Biochemist: What is the target?

Structural biologist: It is the toxin CcdB from Alphaproteobacteria, and the binder is a nanobody. The site combines several of the toxin's strands with neighbouring loops.

Biochemist: These are the starting sequences, each numbered sequentially rather than by an antibody scheme.

Target: MARFDVHRDRDGSLLLDVQTDSLPYLAIRLMVPLFAIEVAPHPLIATLNPVFQFAGGEVAMMTQYAGAVPQKVLGPVLGSLAAEACAIGRALDMLITGI

Nanobody: QVQLVESGGGLVQPRGSLRLSCAASGFTGTPAYMSWYRQAPGKEREMVSTIIPRYGVTNYSDSVKGRFTISRDNAKNTVYLHMNSLKPEDTAVYYCNARTEDGEPWGQGTQVTVSS

Predicted structure:
């Protein structure tokens, strides 16, 4: 389990792990849902809701829907968006600080 | 095994109204989202509307905004598409789709025909 891992949740959602690797033993992870671009809520706000390629399609990071998820209920890791760390970081900064 | 069954299609006059239903069975829990798509003859299937129950969010294509409303009955695990001010270009087969833990099932489709 690592930051930027993408998990499947029990409802079939894709969840992006945005919690720092410096806090590995917390029982709760901060997760952000990823929605297929065609079903994502609109309008998308460019810095807040970046679009990434994942698993052969485009997904939108719905940063404003971030939530706490108990580590024990997270599903399997389907891949990682570590290569998108800068865009993910900017989205979180936009949500939290407005910068 | 999750199954989706659409109903409520039919022939309707322009400016008329119709309500489509999509009943889910063989599924426990709430799907990540449920969507209505449509496909007219010779055209690609297109998203019409989506509901995302966890966040209470609905989404609509530009072609149906203000005329169609998606809603969900949480108790019955059923999604509705309320179609108002219908136009001949709304004629299509309407399909229900859901994202679940077991995959993305599709319904069989229900025909909506708006007479010209």
């Amino acid at each position: 389990m690592a930051r930027f891992d993408v998990h499947r949740d029990r409802d079939g959602s894709l969840l992006l792990d945005v919690q720092t690797d410096s806090l590995p033993y917390l029982a709760i992870r901060l997760m952000v849902p990823l929605f297929a671009i065609e079903v994502a809520p609109h309008p998308l706000i460019a810095t807040l809701n970046p679009v990434f390629q994942f698993a052969g399609g485009e997904v939108a990071m719905m940063t404003q829907y971030a939530g706490a998820v108990p580590q024990k209920v997270l599903g399997p890791v389907l891949g990682s968006l570590a290569a998108e760390a800068c865009a993910i970081g900017r989205a979180l900064d936009m949500l939290i600080t407005g910068i | 095994q999750v199954q989706l069954v659409e109903s409520g299609g039919g022939l309707v006059q322009p400016r008329g109204s119709l309500r489509l239903s999509c009943a889910a069975s063989g599924f426990t829990g709430t799907p990540a989202y449920m969507s209505w798509y449509r496909q007219a003859p010779g055209k690609e299937r297109e998203m019409v509307s989506t509901i995302i129950p966890r966040y209470g969010v609905t989404n609509y294509s530009d072609s149906v905004k203000g005329r169609f409303t998606i809603s969900r009955d949480n108790a019955k695990n059923t999604v509705y598409l309320h179609m108002n001010s219908l136009k001949p270009e709304d004629t299509a087969v309407y399909y229900c789709n859901a994202r679940t833990e077991d995959g993305e099932p599709w319904g069989q489709g229900t025909q909506v025909t708006v007479s010209s």

What is the evidence?

Structural biologist: All structures and effects on binding here are computed, not measured. Each mutant is compared with the parent sequence, meaning the best nanobody so far.

Biochemist: Take Thr50Leu with Asn59His, in the nanobody's CDR2. Thr50 rests against target Val39, and Asn59 hydrogen-bonds to the backbone of target Ala40.

Structural biologist: Predicted binding is much weaker, and no reliable pose emerges. Both side chains grow, so they may crowd that target loop or disrupt the hydrogen bond.

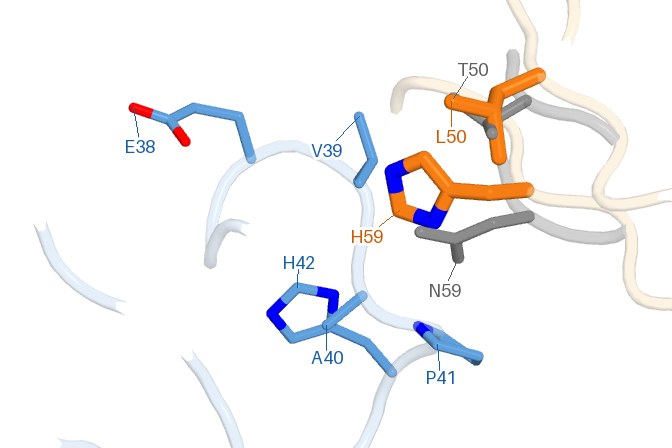
Thr50Leu and Asn59His near target Val39, Ala40 and Pro41, with old side chains gray, new ones orange and target residues blue. Each close-up shows one of several predicted models, with close polar atoms joined by dashes; a bond that most other predictions lack is treated as absent in the text.

Biochemist: What about Ala32Ser with Tyr55Phe? Ala32, in CDR1, makes a backbone-to-backbone hydrogen bond with target Asp11 and touches Ser13. Tyr55, in CDR2, lies against target Pro33, Phe35 and Tyr65.

Structural biologist: This mutant has weaker predicted binding, with an uncertain pose. One position gains a hydroxyl and the other loses one, and either could be responsible.

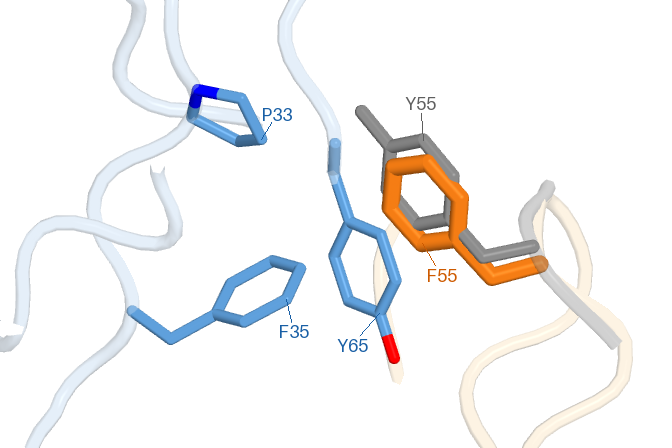
Tyr55Phe beside target Pro33, Phe35 and Tyr65.

Biochemist: And Tyr33Phe with Ser35Gly, in CDR1? Tyr33 leans on target Val39, which Ser35 only grazes.

Structural biologist: Binding is predicted to be far weaker, and the nanobody cannot be placed confidently. The missing hydroxyls may matter, or glycine may loosen the backbone supporting the ring.

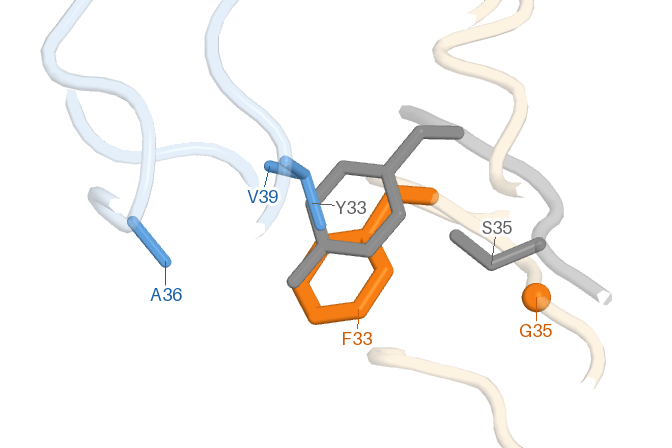
Tyr33Phe and Ser35Gly near target Ala36 and Val39.

Biochemist: Pro31, also in CDR1, just brushes target Asp11. What does Pro31Arg do?

Structural biologist: It weakens predicted binding. Arginine also makes only glancing contact, with no salt bridge to Asp11. Perhaps proline's rigidity helps shape the loop.

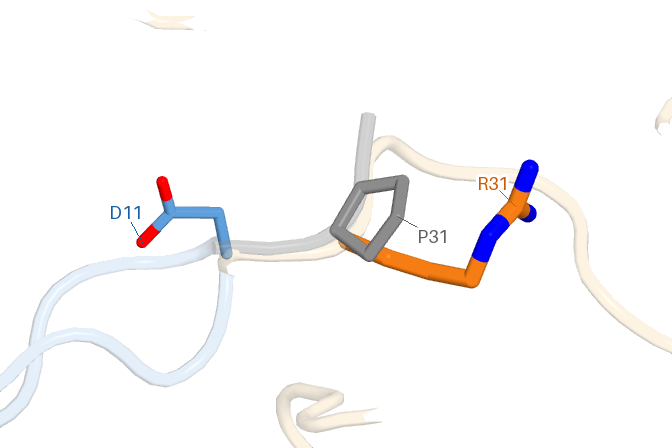
Pro31Arg beside target Asp11.

Biochemist: How about Thr30Ser in CDR1 with Glu104Arg in CDR3? Thr30 hardly reaches target Asp11, and Glu104 has no consistent target contact.

Structural biologist: Predicted binding is stronger, and this becomes the parent sequence. Ser30 stays peripheral, while Arg104 forms a salt bridge with target Glu38. Framework Tyr37 now hydrogen-bonds to that glutamate too. Nanobody Val57 gains contact with target Tyr65, and Asn59 with target Pro41, which Ile52 no longer touches. Placing a positive charge near an acid is a plausible explanation, though the two changes come together.

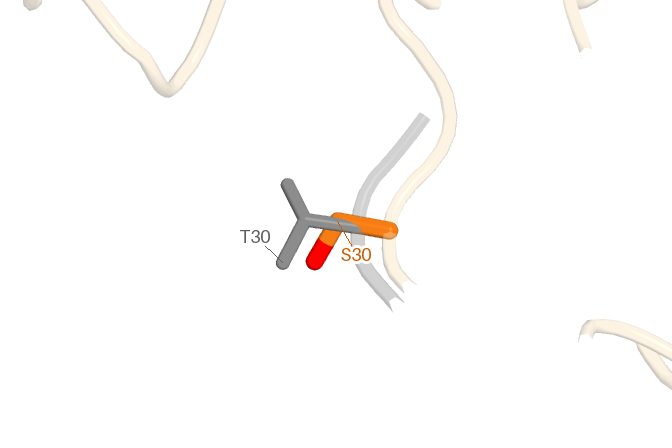
Thr30Ser, with no target residue near enough to draw.

Biochemist: What happens with Thr50Pro and Thr100Asn? Thr50 contacts target Val39, while Thr100, in CDR3, skims target Asp11 and Gly12.

Structural biologist: The prediction is much weaker binding, without a dependable pose. Proline removes a backbone hydrogen-bond donor and could distort the start of CDR2, but asparagine may share the blame.

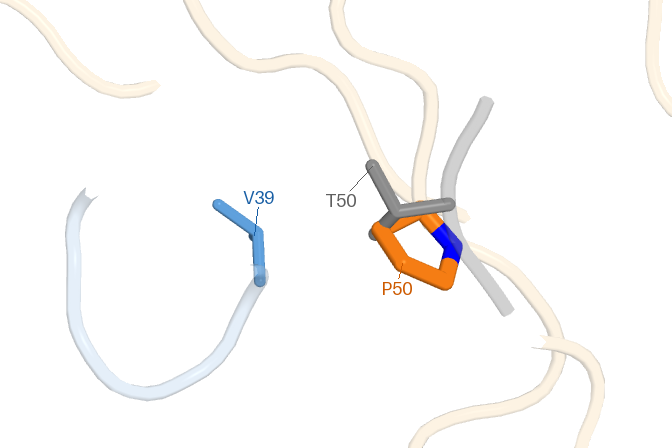
Thr50Pro beside target Val39.

Biochemist: Consider Tyr55Leu with Arg99Ile. Tyr55 covers the target's Pro33, Phe35 and Tyr65 patch. Arg99, in CDR3, lies against target Gly12, close to the like-charged Arg8.

Structural biologist: Predicted binding becomes far weaker, and the pose is unresolved. Any relief from charge repulsion seems outweighed by losing the aromatic ring, the arginine's packing, or both.

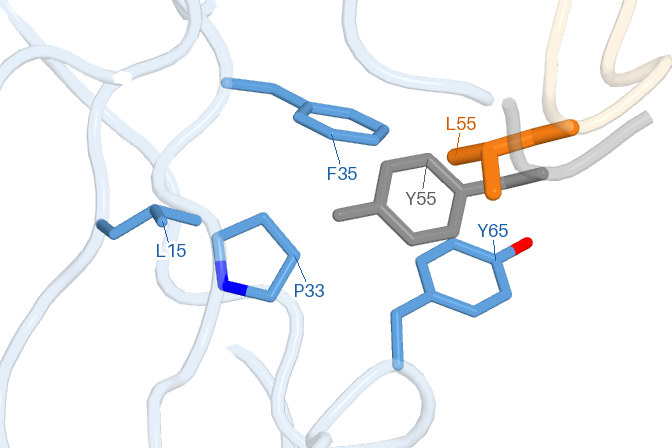
Tyr55Leu overlaid on the parent's pose, near target Leu15, Pro33, Phe35 and Tyr65.

Biochemist: And Tyr55Phe with Val57Ser? Beside Tyr55 on its patch, Val57 touches target Pro41 and Tyr65.

Structural biologist: Much weaker binding is predicted, with no trustworthy placement. Serine is small and polar, probably a poor partner for those rings. Both mutants carrying Phe55 do worse than their parents, but neither tests it alone.

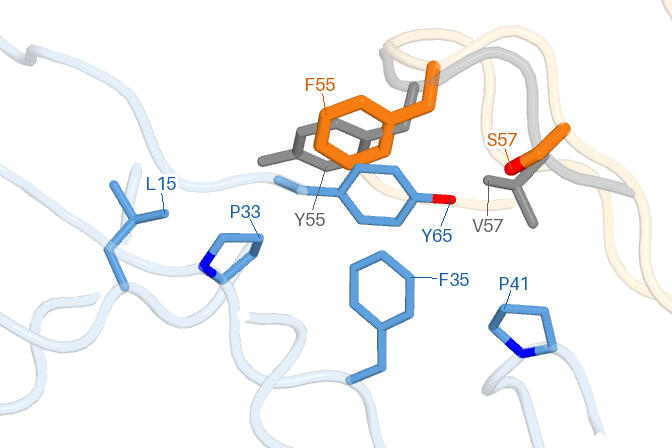
Tyr55Phe and Val57Ser overlaid on the parent's pose, near target Phe35, Pro41 and Tyr65.

Biochemist: What of Ile52Arg with Tyr55Gly? Both original CDR2 side chains meet target Phe35, and Tyr55 also meets Pro33 and Tyr65.

Structural biologist: Predicted binding is again far weaker, and the arrangement is uncertain. Removing a ring and introducing a charge probably leaves this hydrophobic surface poorly matched.

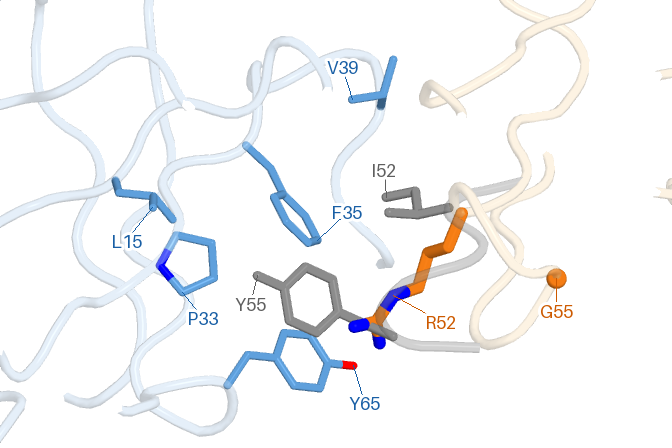
Ile52Arg and Tyr55Gly overlaid on the parent's pose, near target Pro33, Phe35, Val39 and Tyr65.

Biochemist: Nanobody Arg104 pairs with target Glu38. How does Arg104Asn fare?

Structural biologist: Its predicted binding is weaker. Asparagine, shorter and neutral, makes no lasting target contact. Nanobody Tyr37 also loses its hydrogen bond to Glu38, and Ala32 loses a contact with target Gly12. This single change supports the idea that the salt bridge helps seat the nanobody.

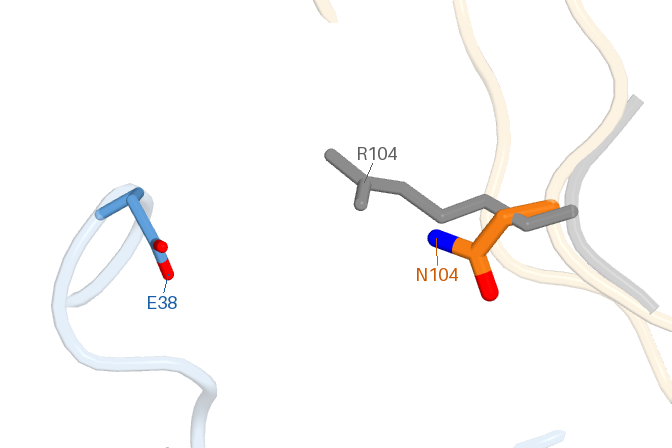
Arg104Asn near target Glu38.

Biochemist: What about Thr100Ile alone? The threonine makes only light contact with target Asp11 and Gly12.

Structural biologist: It gives stronger predicted binding and joins the parent sequence. Isoleucine touches the same residues just as lightly, so the contacts do not explain the gain. A more hydrophobic branched side chain might steady CDR3.

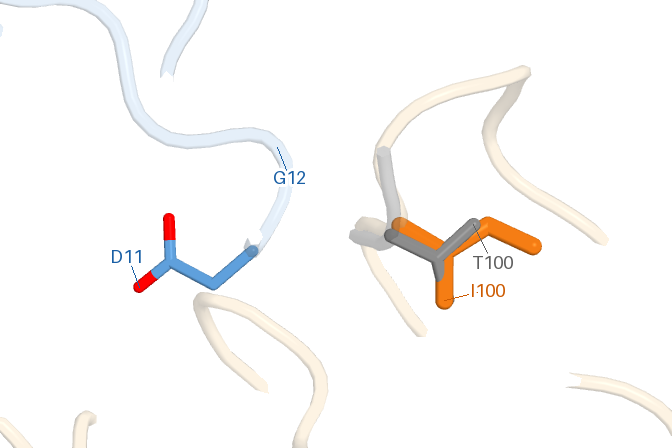
Thr100Ile beside target Asp11 and Gly12.

Biochemist: Take Ile52Phe with Glu101Tyr. Ile52 sits against target Phe35, and Glu101, in CDR3, against target Arg10.

Structural biologist: Binding is predicted to be stronger, so both enter the parent sequence. Phe52 reaches target Val39 as well as Phe35, and Tyr101 lies against target Arg8 as well as Arg10. The rings probably cover more surface, and aromatic faces suit arginine side chains. The pairing leaves each change's share unknown.

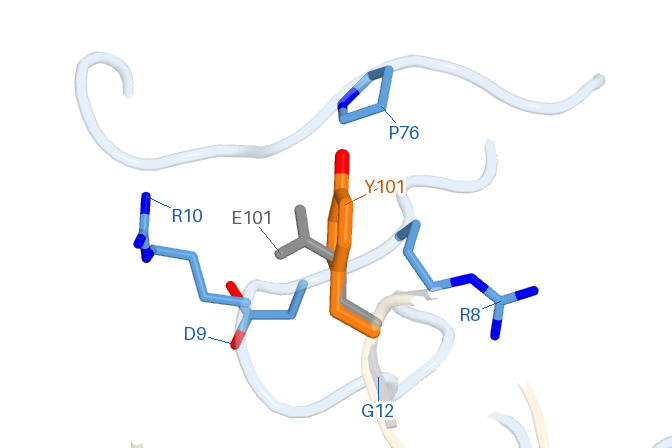
Glu101Tyr near target Arg8, Asp9 and Arg10.

Biochemist: And Ile100Val, where isoleucine grazes target Asp11 and Gly12?

Structural biologist: Predicted binding is essentially unchanged, and the parent sequence keeps isoleucine. Valine makes the same faint contacts. Both are hydrophobic and branched next to the backbone, which may matter more than length.

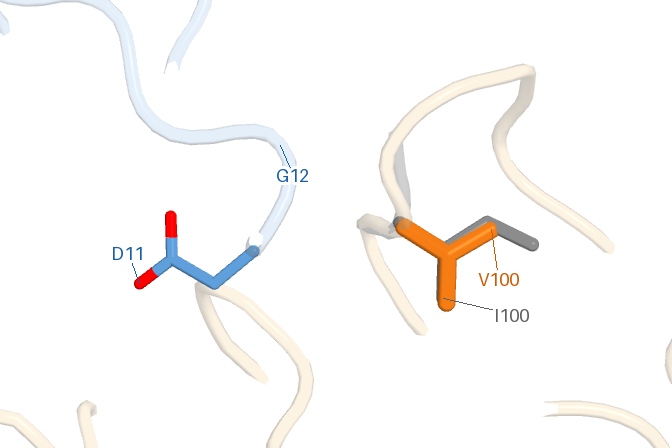
Ile100Val beside target Asp11 and Gly12.

Biochemist: What follows from Phe52Asn with Val57Pro? Phe52 spans target Phe35 and Val39, while Val57 meets target Pro41 and Tyr65.

Structural biologist: That mutant has much weaker predicted binding and no convincing pose. Asparagine gives up hydrophobic surface, and proline may bend CDR2 out of shape. Either could be enough.

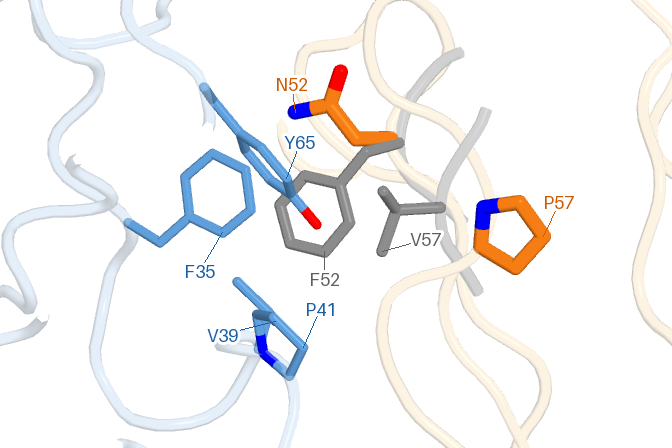
Phe52Asn and Val57Pro near target Phe35, Val39, Pro41 and Tyr65.

Biochemist: What does Tyr55Thr do by itself? The tyrosine still contacts target Pro33, Phe35 and Tyr65.

Structural biologist: It makes predicted binding far weaker. Threonine holds no steady contact with the target, presumably because it is too short. With nothing else changed, this marks Tyr55 as a likely anchor.

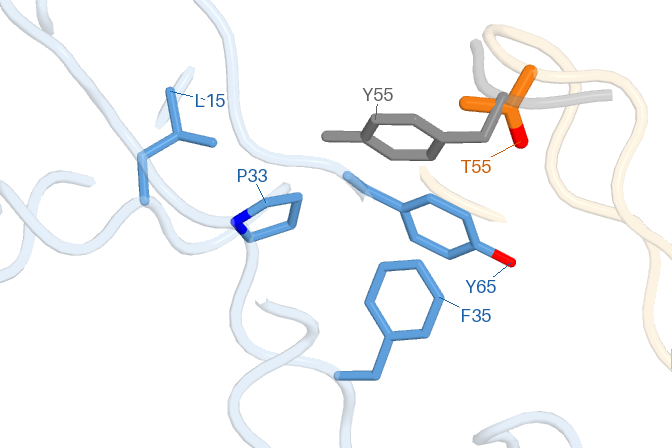
Tyr55Thr near target Leu15, Pro33, Phe35 and Tyr65.

Biochemist: And Tyr101Asp, replacing the ring that lies against target Arg8 and Arg10?

Structural biologist: Predicted binding is weaker. Aspartate only brushes those arginines and target Asp11 and Gly12, forming no salt bridge. Broad packing appears more useful here than a negative charge, perhaps partly because the target loop carries acids of its own.

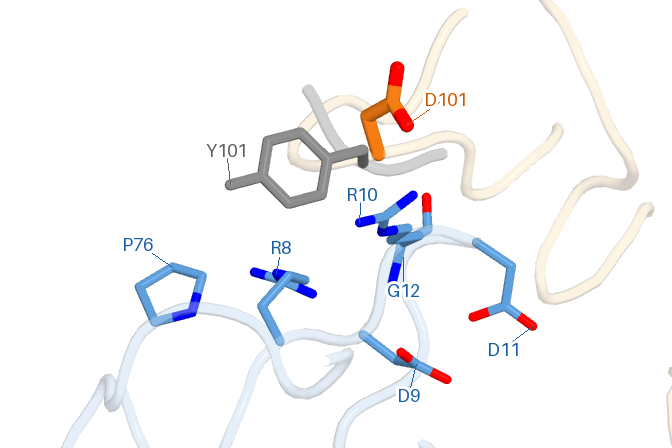
Tyr101Asp near target Arg8, Asp9, Arg10, Asp11 and Gly12.

Biochemist: Which design is best overall?

Structural biologist: The one carrying Thr30Ser, Ile52Phe, Thr100Ile, Glu101Tyr and Glu104Arg. Its predicted binding is much stronger than the starting nanobody's, and its interface is modelled confidently.

Final nanobody: QVQLVESGGGLVQPRGSLRLSCAASGFTGSPAYMSWYRQAPGKEREMVSTIFPRYGVTNYSDSVKGRFTISRDNAKNTVYLHMNSLKPEDTAVYYCNARIYDGRPWGQGTQVTVSS

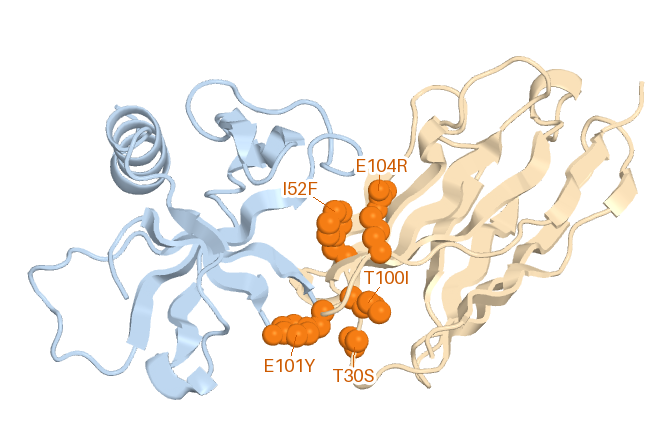
The whole final complex, with the target pale blue, the nanobody pale orange and side chains that differ from the start as orange spheres.

Biochemist: So what does this target want from a binder?

Structural biologist: The predictions favor hydrophobic cover for target Pro33, Phe35, Val39, Pro41 and Tyr65. Nanobody Tyr55 has the clearest support. Tyr33, Thr50, Phe52 and Val57 complete that surface, though they are changed only in pairs.

Around it, they favor nanobody Arg104 and Tyr37 engaging target Glu38, Tyr101 against target Arg8 and Arg10, isoleucine or valine at 100, and proline over arginine at 31. The best model also has nanobody Arg54 forming salt bridges with target Asp9 and Asp11, and Ala32 and Asn59 hydrogen-bonding to the target's backbone.

They argue against shrinking Tyr55, removing the charge at 104, or trading the ring at 101 for aspartate. More tentatively, they disfavor prolines at 50 or 57 and polar or charged replacements at 52 or 57, where the nanobody meets the target's hydrophobic patch.